A minibinder against a DUF5615 domain-containing protein

An arginine stood at the heart of the site, the middle one of three that alternated with isoleucines along a strand. The target was a DUF5615 domain-containing protein from Eubacteriales, possibly one domain of it, and the binder was a miniprotein of 77 residues. All complexes described here were modeled, and every outcome was predicted from those models rather than measured.

Target sequence: MKIKIDENLPINVVDLFRSDGHDVESVYSENIQGCSDQILMRKCQEEGRVIITLDYDFSNIIAYPPEKSEGVIVLRAKEQSKDAVLKVVRDLLPRLAGEFFPGQLWIVEENRIRIRSKE

Starting binder sequence: MIKLRPNKLYNIRFPDGEEDLGLTNKDGDIAAVDKDDGTAQPYPPSAYKVLDRVIFFKLTKKEIKSKKKLIKFFKSQ

Predicted structure:
Amino acid sequence: MKIKIDENLPINVVDLFRSDGHDVESVYSENIQGCSDQILMRKCQEEGRVIITLDYDFSNIIAYPPEKSEGVIVLRAKEQSKDAVLKVVRDLLPRLAGEFFPGQLWIVEENRIRIRSKE
Amino acid sequence: MIKLRPNKLYNIRFPDGEEDLGLTNKDGDIAAVDKDDGTAQPYPPSAYKVLDRVIFFKLTKKEIKSKKKLIKFFKSQ
């Protein structure tokens, strides 16, 4: 899967996704850190990448329609510590195959994934 | 109308604002556990709003019981 890692995620998140066989870029490796959410969404559309973010504003499907993209994954750890985020990512990774489809919004919590799509 | 996937769990909302866990059958029909008497009940599409589909990493003991009731309900249909 082609992935863009948003800013403020631990660098270890990049390593976890790459170790699982994904094609990963980050906003830092492309020098677009601090860009607007609209710019990030457009870059991901151009590159055919799913967005991985901590920013819950991406769950607003009116502002950021996931069907206009490869998809959006919002990580909701109970605390935004490195360890809590990495745990959420480790739980998420085995679920991507066969469950994630382009244009979906996934809100990944510590005990569940909430999936929204415009059918 | 939102198209429901078969044999999946969904968060649904009733008109009184109560949210609940529903299970779909092979046809996308939904059932949920009635909070008042604890029984599995079917609901027509007009009775609820679909919020999102859910994949659990870990179910609570209560959620396991509810899921088992809903599976048993659909097997008896």
């Amino acid at each position: 899967m082609k992935i863009k890692i948003d800013e403020n995620l631990p660098i270890n998140v990049v390593d976890l996704f790459r170790s699982d066989g994904h094609d990963v870029e980050s906003v830092y490796s492309e020098n677009i850190q601090g860009c607007s959410d609209q710019i990030l969404m457009r870059k991901c559309q151009e590159e055919g990448r799913v967005i991985i973010t901590l920013d819950y504003d991406f769950s607003n499907i009116i502002a950021y329609p996931p069907e206009k993209s490869e998809g959006v994954i919002v990580l909701r750890a109970k605390e935004q510590s490195k360890d809590a985020v990495l745990k959420v990512v480790r739980d998420l990774l085995p679920r991507l195959a066969g469950e994630f489809f382009p244009g979906q919004l996934w809100i990944v919590e510590e005990n569940r994934i909430r999936i929204r799509s415009k059918e | 109308m939102i198209k429901l996937r078969p044999n999946k769990l969904y968060n649904i909302r009733f008109p009184d604002g109560e949210e609940d866990l529903g299970l779909t059958n092979k046809d996308g029909d939904i059932a949920a556990v009635d909070k008042d008497d604890g029984t599995a009940q079917p609901y027509p599409p007009s009775a609820y709003k679909v919020l999102d589909r859910v994949i659990f990493f870990k179910l609570t003991k209560k959620e396991i019981k509810s899921k088992k009731k809903l599976i048993k309900f659909f097997k008896s249909q």

That arginine was the target's R114, flanked by R112 and R116. The binder's fifth strand and the following loop ran alongside, with R53, I55 and F57 making backbone hydrogen bonds to the target's I115, I113 and N111, respectively. Each variant carried one or more swaps in the binder and was compared with the working design, the best found up to that point.

1. V54L was superior to the starting design by the score. On the binder's fifth strand, valine had rested against the target's R112, whereas leucine lay against R114. The longer side chain may have fitted better along the hydrocarbon stem of that arginine, although the binder's F57 lost touch with the target's L92. The variant became the working design.

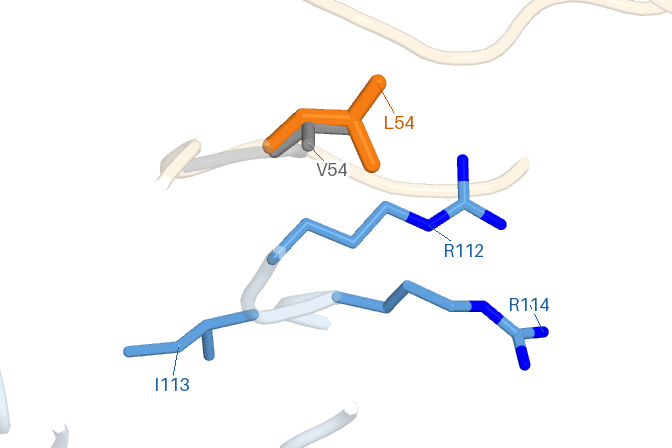
V54L beside the target's R112, I113 and R114, with the old side chain in gray, the new one in orange and target residues in blue. Throughout, dashed lines are the polar contacts of just the one model drawn; the discussion ignores those that don't recur across predictions.

2. R53D, F56S and F57V together were far inferior by the score, and no reliable complex was predicted. The binder's R53 had formed a salt bridge with the target's E99, F56 had lain on R112, and F57 had nestled among D91, V108, N111, R112 and I113. Reversing a charge and removing two aromatic rings could each have hurt, but their effects could not be separated.

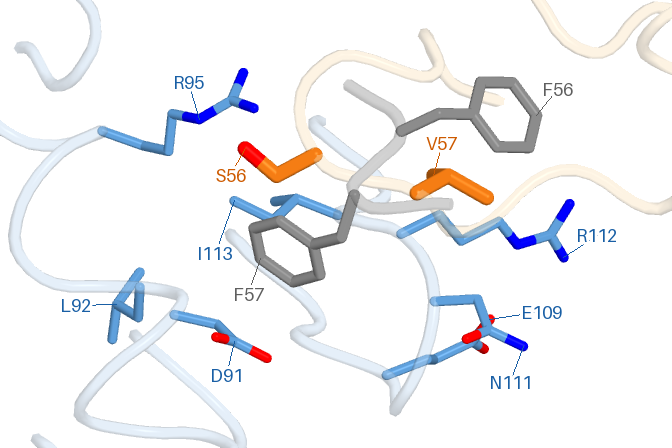
F57V and F56S, laid onto the earlier design's pose, near the target's D91, N111, R112 and I113.

3. With D52L alone, the score rated the variant far inferior, and its placement became uncertain. Aspartate, on the fifth strand, had made salt bridges with both R114 and R116 of the target. Leucine could offer neither charge nor hydrogen bonds to those arginines, which probably explained the loss.

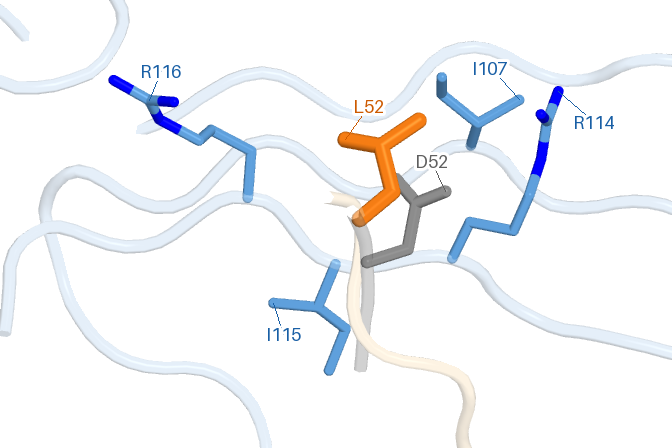
D52L near the target's R114, I115 and R116.

4. The combination of D52E, L54V and I55T proved far inferior by the score. Glutamate bridged only to the target's R114, and valine returned to R112. The binder's I55 had packed against R95, E99 and I115; threonine kept the backbone bond but instead hydrogen-bonded to R95 and touched I113. The salt bridge from the binder's R53 to E99 also disappeared, as did a backbone bond from its K58 to N111. Poorer nonpolar packing was one plausible cause among several.

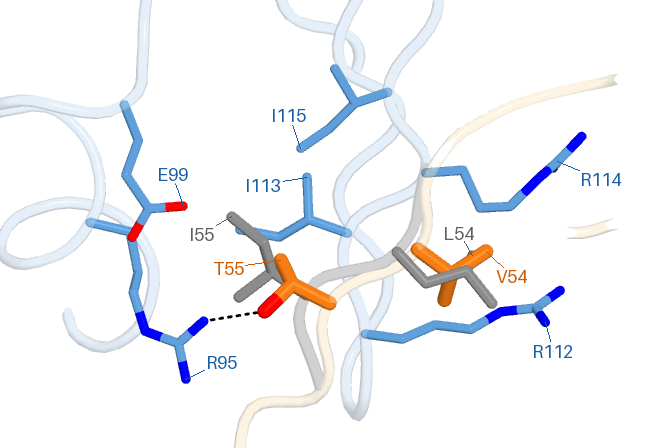
I55T and L54V with the target's R95, E99, R112, I113, R114 and I115.

5. Pairing I2F with R53G gave a far inferior variant by the score, with no dependable binding geometry. I2, in the binder's N-terminal loop, had only grazed the target's E119, while R53 had bridged to E99 and packed on I115. Glycine removed that side chain and tends to destabilize strands, making it the likelier cause, though it was not tested alone.

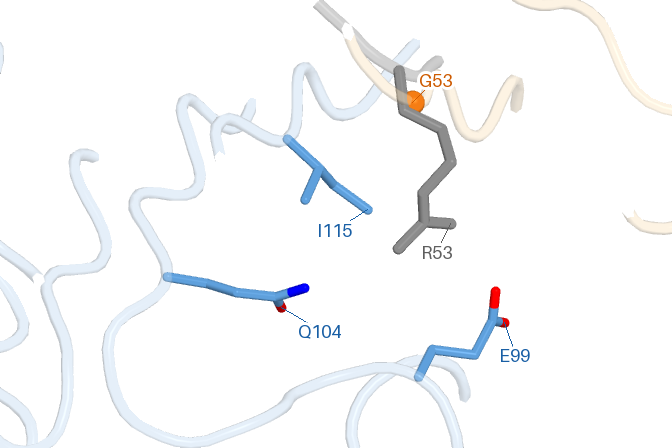
R53G near the target's E99, Q104 and I115.

6. D52E by itself was about level with the working design by the score, and was not adopted. Glutamate kept the salt bridges to the target's R114 and R116, though it packed only against R114. Set beside D52L, this suggested that negative charge mattered more here than length. It also pointed to the other two swaps as the likelier trouble in the fourth variant.

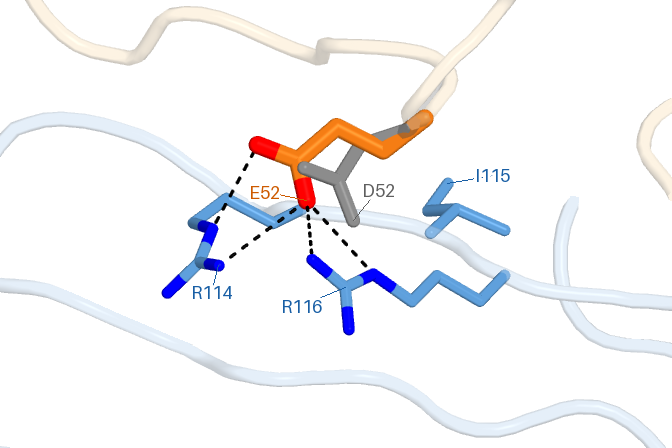
D52E beside the target's R114, I115 and R116.

7. When I2M accompanied D52E, the result was superior by the score. Where isoleucine had scarcely reached the target's E119, the flexible methionine settled against R116. E52 held both of its salt bridges, and K8, on the binder's first strand, formed one with the target's E99. Since D52E alone had changed little, the gain probably came from methionine, at least in this pairing. Both swaps entered the working design.

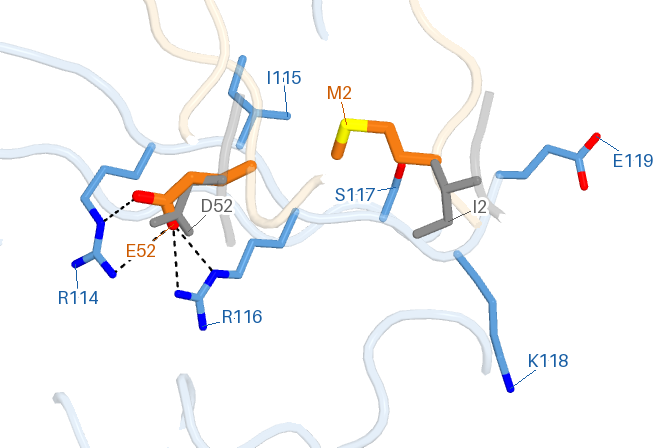
D52E and I2M with the target's R114, R116 and the terminal stretch from S117 to E119.

8. The single swap R53N was far inferior by the score. Asparagine preserved both the backbone hydrogen bond and the packing with the target's I115, but the salt bridge to E99 was gone. This was the clearest sign that pairing the strands was not enough, and that the site favored a long, positive side chain able to reach E99.

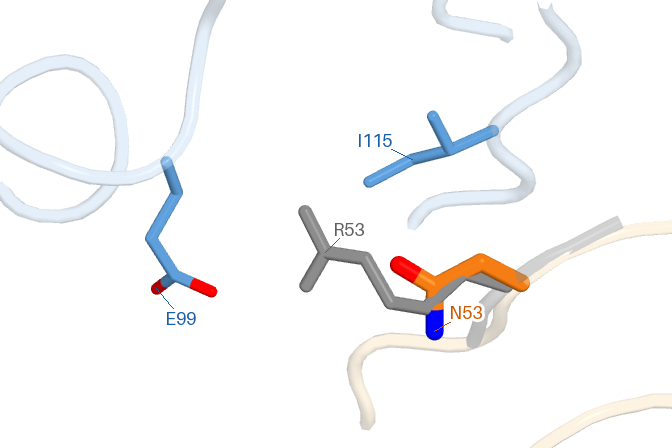
R53N beside the target's E99 and I115.

9. By the score, R53D with I55S was far inferior, and the model could not place the binder with confidence. Aspartate put a negative charge where arginine had paired with the target's E99. Serine was presumably too small and polar to fill the space isoleucine had occupied among R95, E99, I113 and I115. Either change might have sufficed.

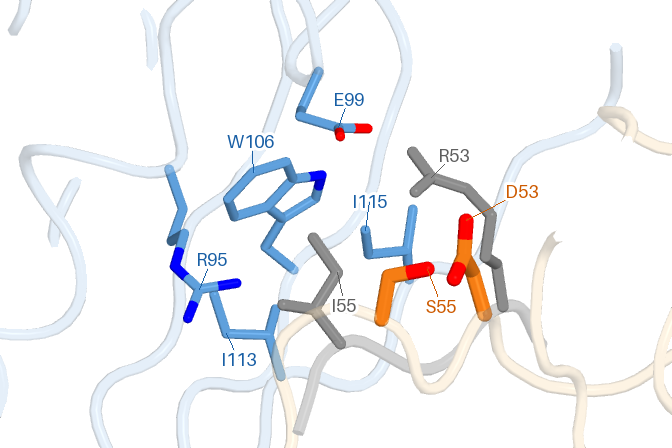
I55S and R53D, laid onto the earlier design's pose, near the target's R95, E99, I113 and I115.

10. A variant bearing K8E, E52N and R53Y came out far inferior by the score. E8 made no lasting contact, N52 merely leaned on the target's R114, and Y53 kept only the contacts with I115. The salt bridges to E99, R114 and R116 were thus all lost, and the binder's M2 left R116. New packing of its F57 against L92 and E110 evidently did not compensate.

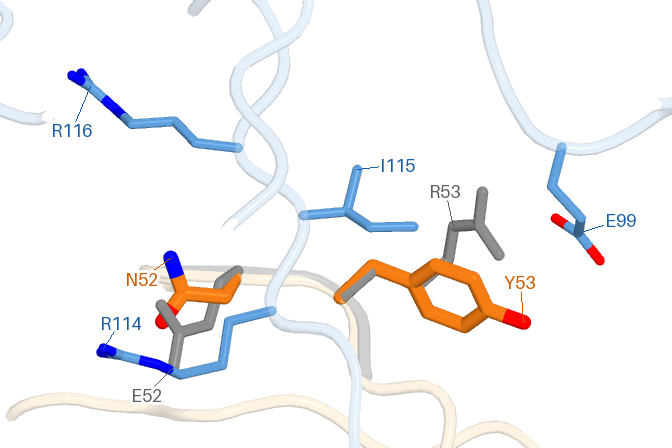
R53Y and E52N with the target's E99, R114, I115 and R116.

11. L54F and K58P made the design far inferior by the score and left its position on the target unresolved. Leucine had lain against the target's R114, and K58, in the loop after the fifth strand, had made a backbone hydrogen bond with N111. Proline lacks an amide hydrogen and restricts the backbone, so it may have disturbed that loop; the larger ring at position 54 may also have fitted poorly.

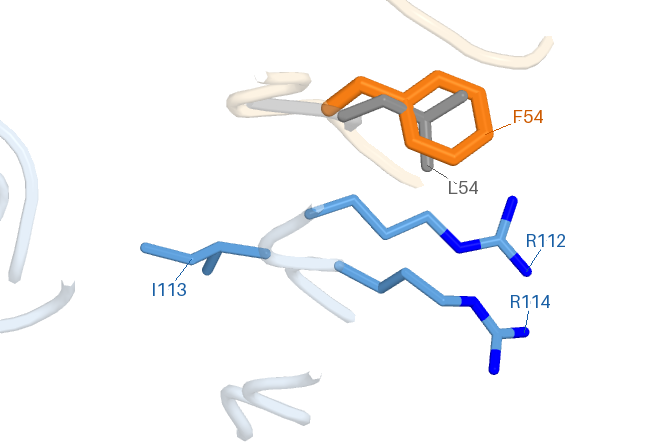
L54F near the target's R112, I113 and R114.

12. The score placed I55M, F56V and K58M, taken together, far inferior to the working design. M55 kept isoleucine's partners, V56 still touched the target's R112, and M58 added packing on N111. The binder's E63 gained a salt bridge with R112, but its K8 lost the one with E99, and its F57 withdrew from D91 and V108. A looser seat for F57 may have mattered, but the contacts explained so large a drop only in part.

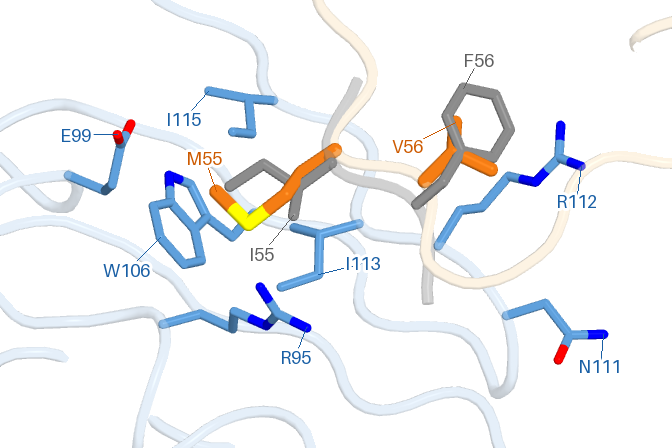
I55M and F56V among the target's R95, E99, R112, I113 and I115.

13. R53D, L54T and K58Y yielded a variant far inferior by the score, for which no trustworthy complex emerged. Aspartate again replaced the partner of the target's E99, threonine offered less nonpolar surface to R114, and tyrosine added bulk by N111. Given the result for R53N, the loss of arginine might alone have accounted for this, so little was learned about the other two swaps.

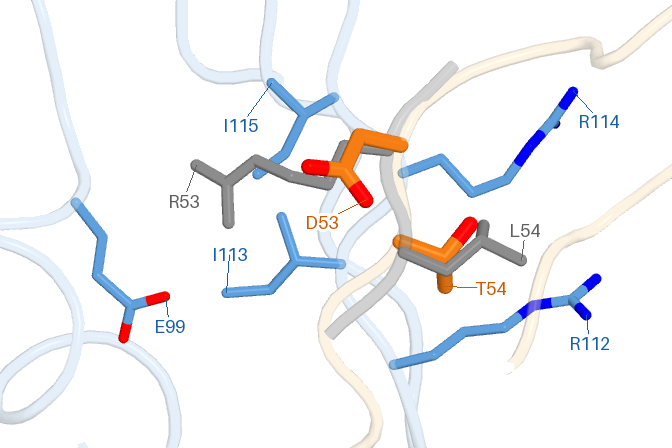
R53D and L54T near the target's E99, R112, R114 and I115.

14. Combining R53E with F57W was far inferior by the score. Glutamate retained only the backbone bond to the target's I115 and presumably repelled E99. Tryptophan kept most of phenylalanine's neighbors, exchanging R95 for E110. The binder's I55 lost contact with E99 and I113, and its M2 with R116. With the charge at position 53 reversed, the larger ring could not be judged separately.

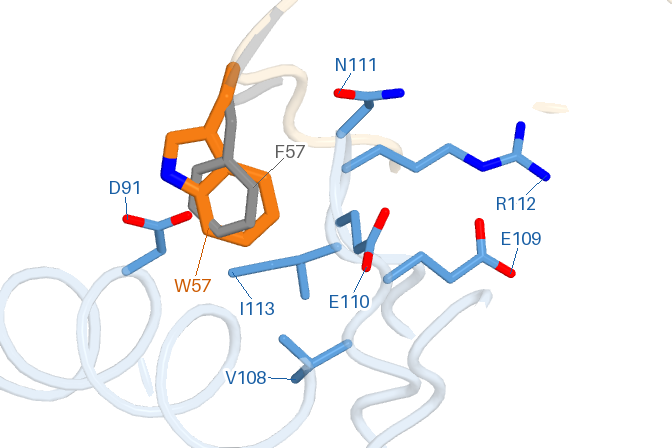
F57W among the target's D91, V108, E110, N111, R112 and I113.

15. For M1E, M2E and L54Y together, the verdict of the score was far inferior. The binder's M1 had brushed the target's K118 and E119, and M2 had rested on R116; neither glutamate found a stable partner. Tyrosine still lay against R114, and the binder's I55 gained contact with W106. The loss of M2's packing was a possible cause, and showed that an acid near this basic strand did not necessarily form a salt bridge.

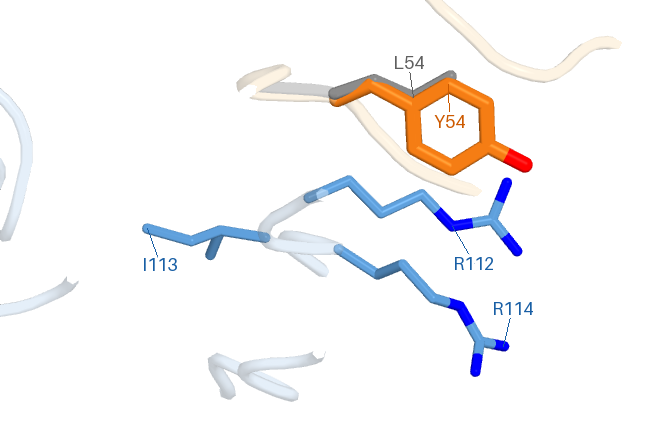
L54Y beside the target's R112, I113 and R114.

16. G28V, D36E and L51I together were far superior by the score. Position 28, in the binder's third strand, and position 36, in a loop, had no persistent target contact before or after. Position 51, on the fifth strand, only skimmed the target's R116 with either side chain. The contacts did not explain the gain. Valine and isoleucine favor strands and may have steadied the binder's fold, but no swap was tested singly. All three joined the working design.

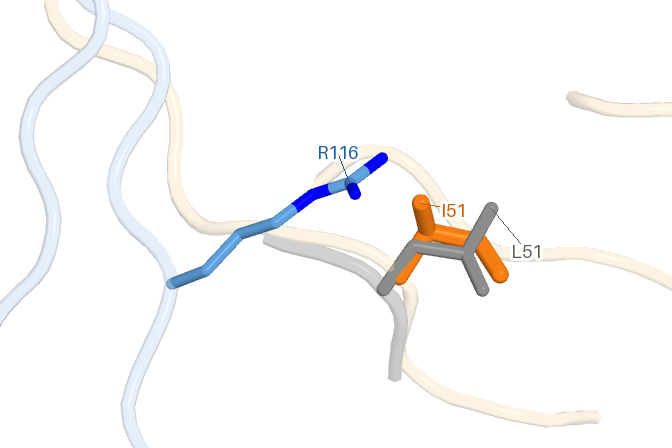
L51I beside the target's R116.

17. I51K, L54R and K58N produced a variant far inferior by the score, with no convincing placement. Isoleucine had been near the target's R116 and leucine against R114, so two positive charges arrived beside arginines and were probably repelled. Asparagine also replaced a lysine that had both packed against N111 and bonded to it through the backbone.

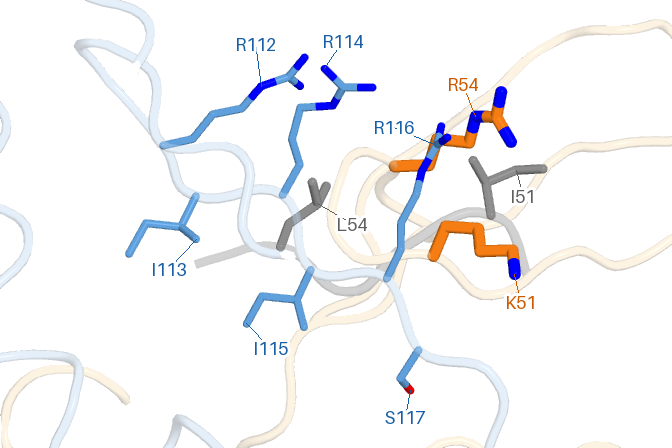
L54R and I51K, laid onto the earlier design's pose, near the target's R112, R114 and R116.

The sixteenth variant was the best overall. It carried I2M, G28V, D36E, L51I, D52E and V54L, was far superior to the starting design by the score, and had a confidently predicted interface.

Final binder sequence: MMKLRPNKLYNIRFPDGEEDLGLTNKDVDIAAVDKEDGTAQPYPPSAYKVIERLIFFKLTKKEIKSKKKLIKFFKSQ

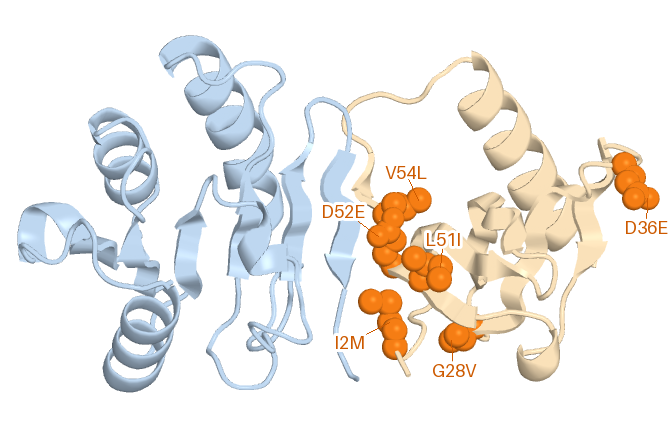
The final complex, with the target in pale blue, the binder in pale orange and side chains that differ from the start as orange spheres.

For this target, the predictions favored a binder strand paired through its backbone with I115, I113 and N111, with binder positions 52 to 58 carrying most of the interface. The firmest preferences were an acid at 52, either aspartate or glutamate, for the target's R114 and R116, and arginine at 53 for its E99. Leucine at 54 suited the flank of R114 better than valine, and methionine at 2 appeared useful against R116.

The favored design also kept isoleucine at 55 between the target's helix and strand, phenylalanine at 56 on R112, phenylalanine at 57 between D91, V108 and I113, and lysine at 58 by N111, although these were only ever changed alongside other residues. Strand-favoring residues at 28 and 51 may have helped indirectly. The predictions argued most clearly against removing the charge at 52 or 53, and more tentatively against small polar residues at 55, smaller side chains at 56 and 57, proline at 58, and new positive charges facing the target's row of arginines.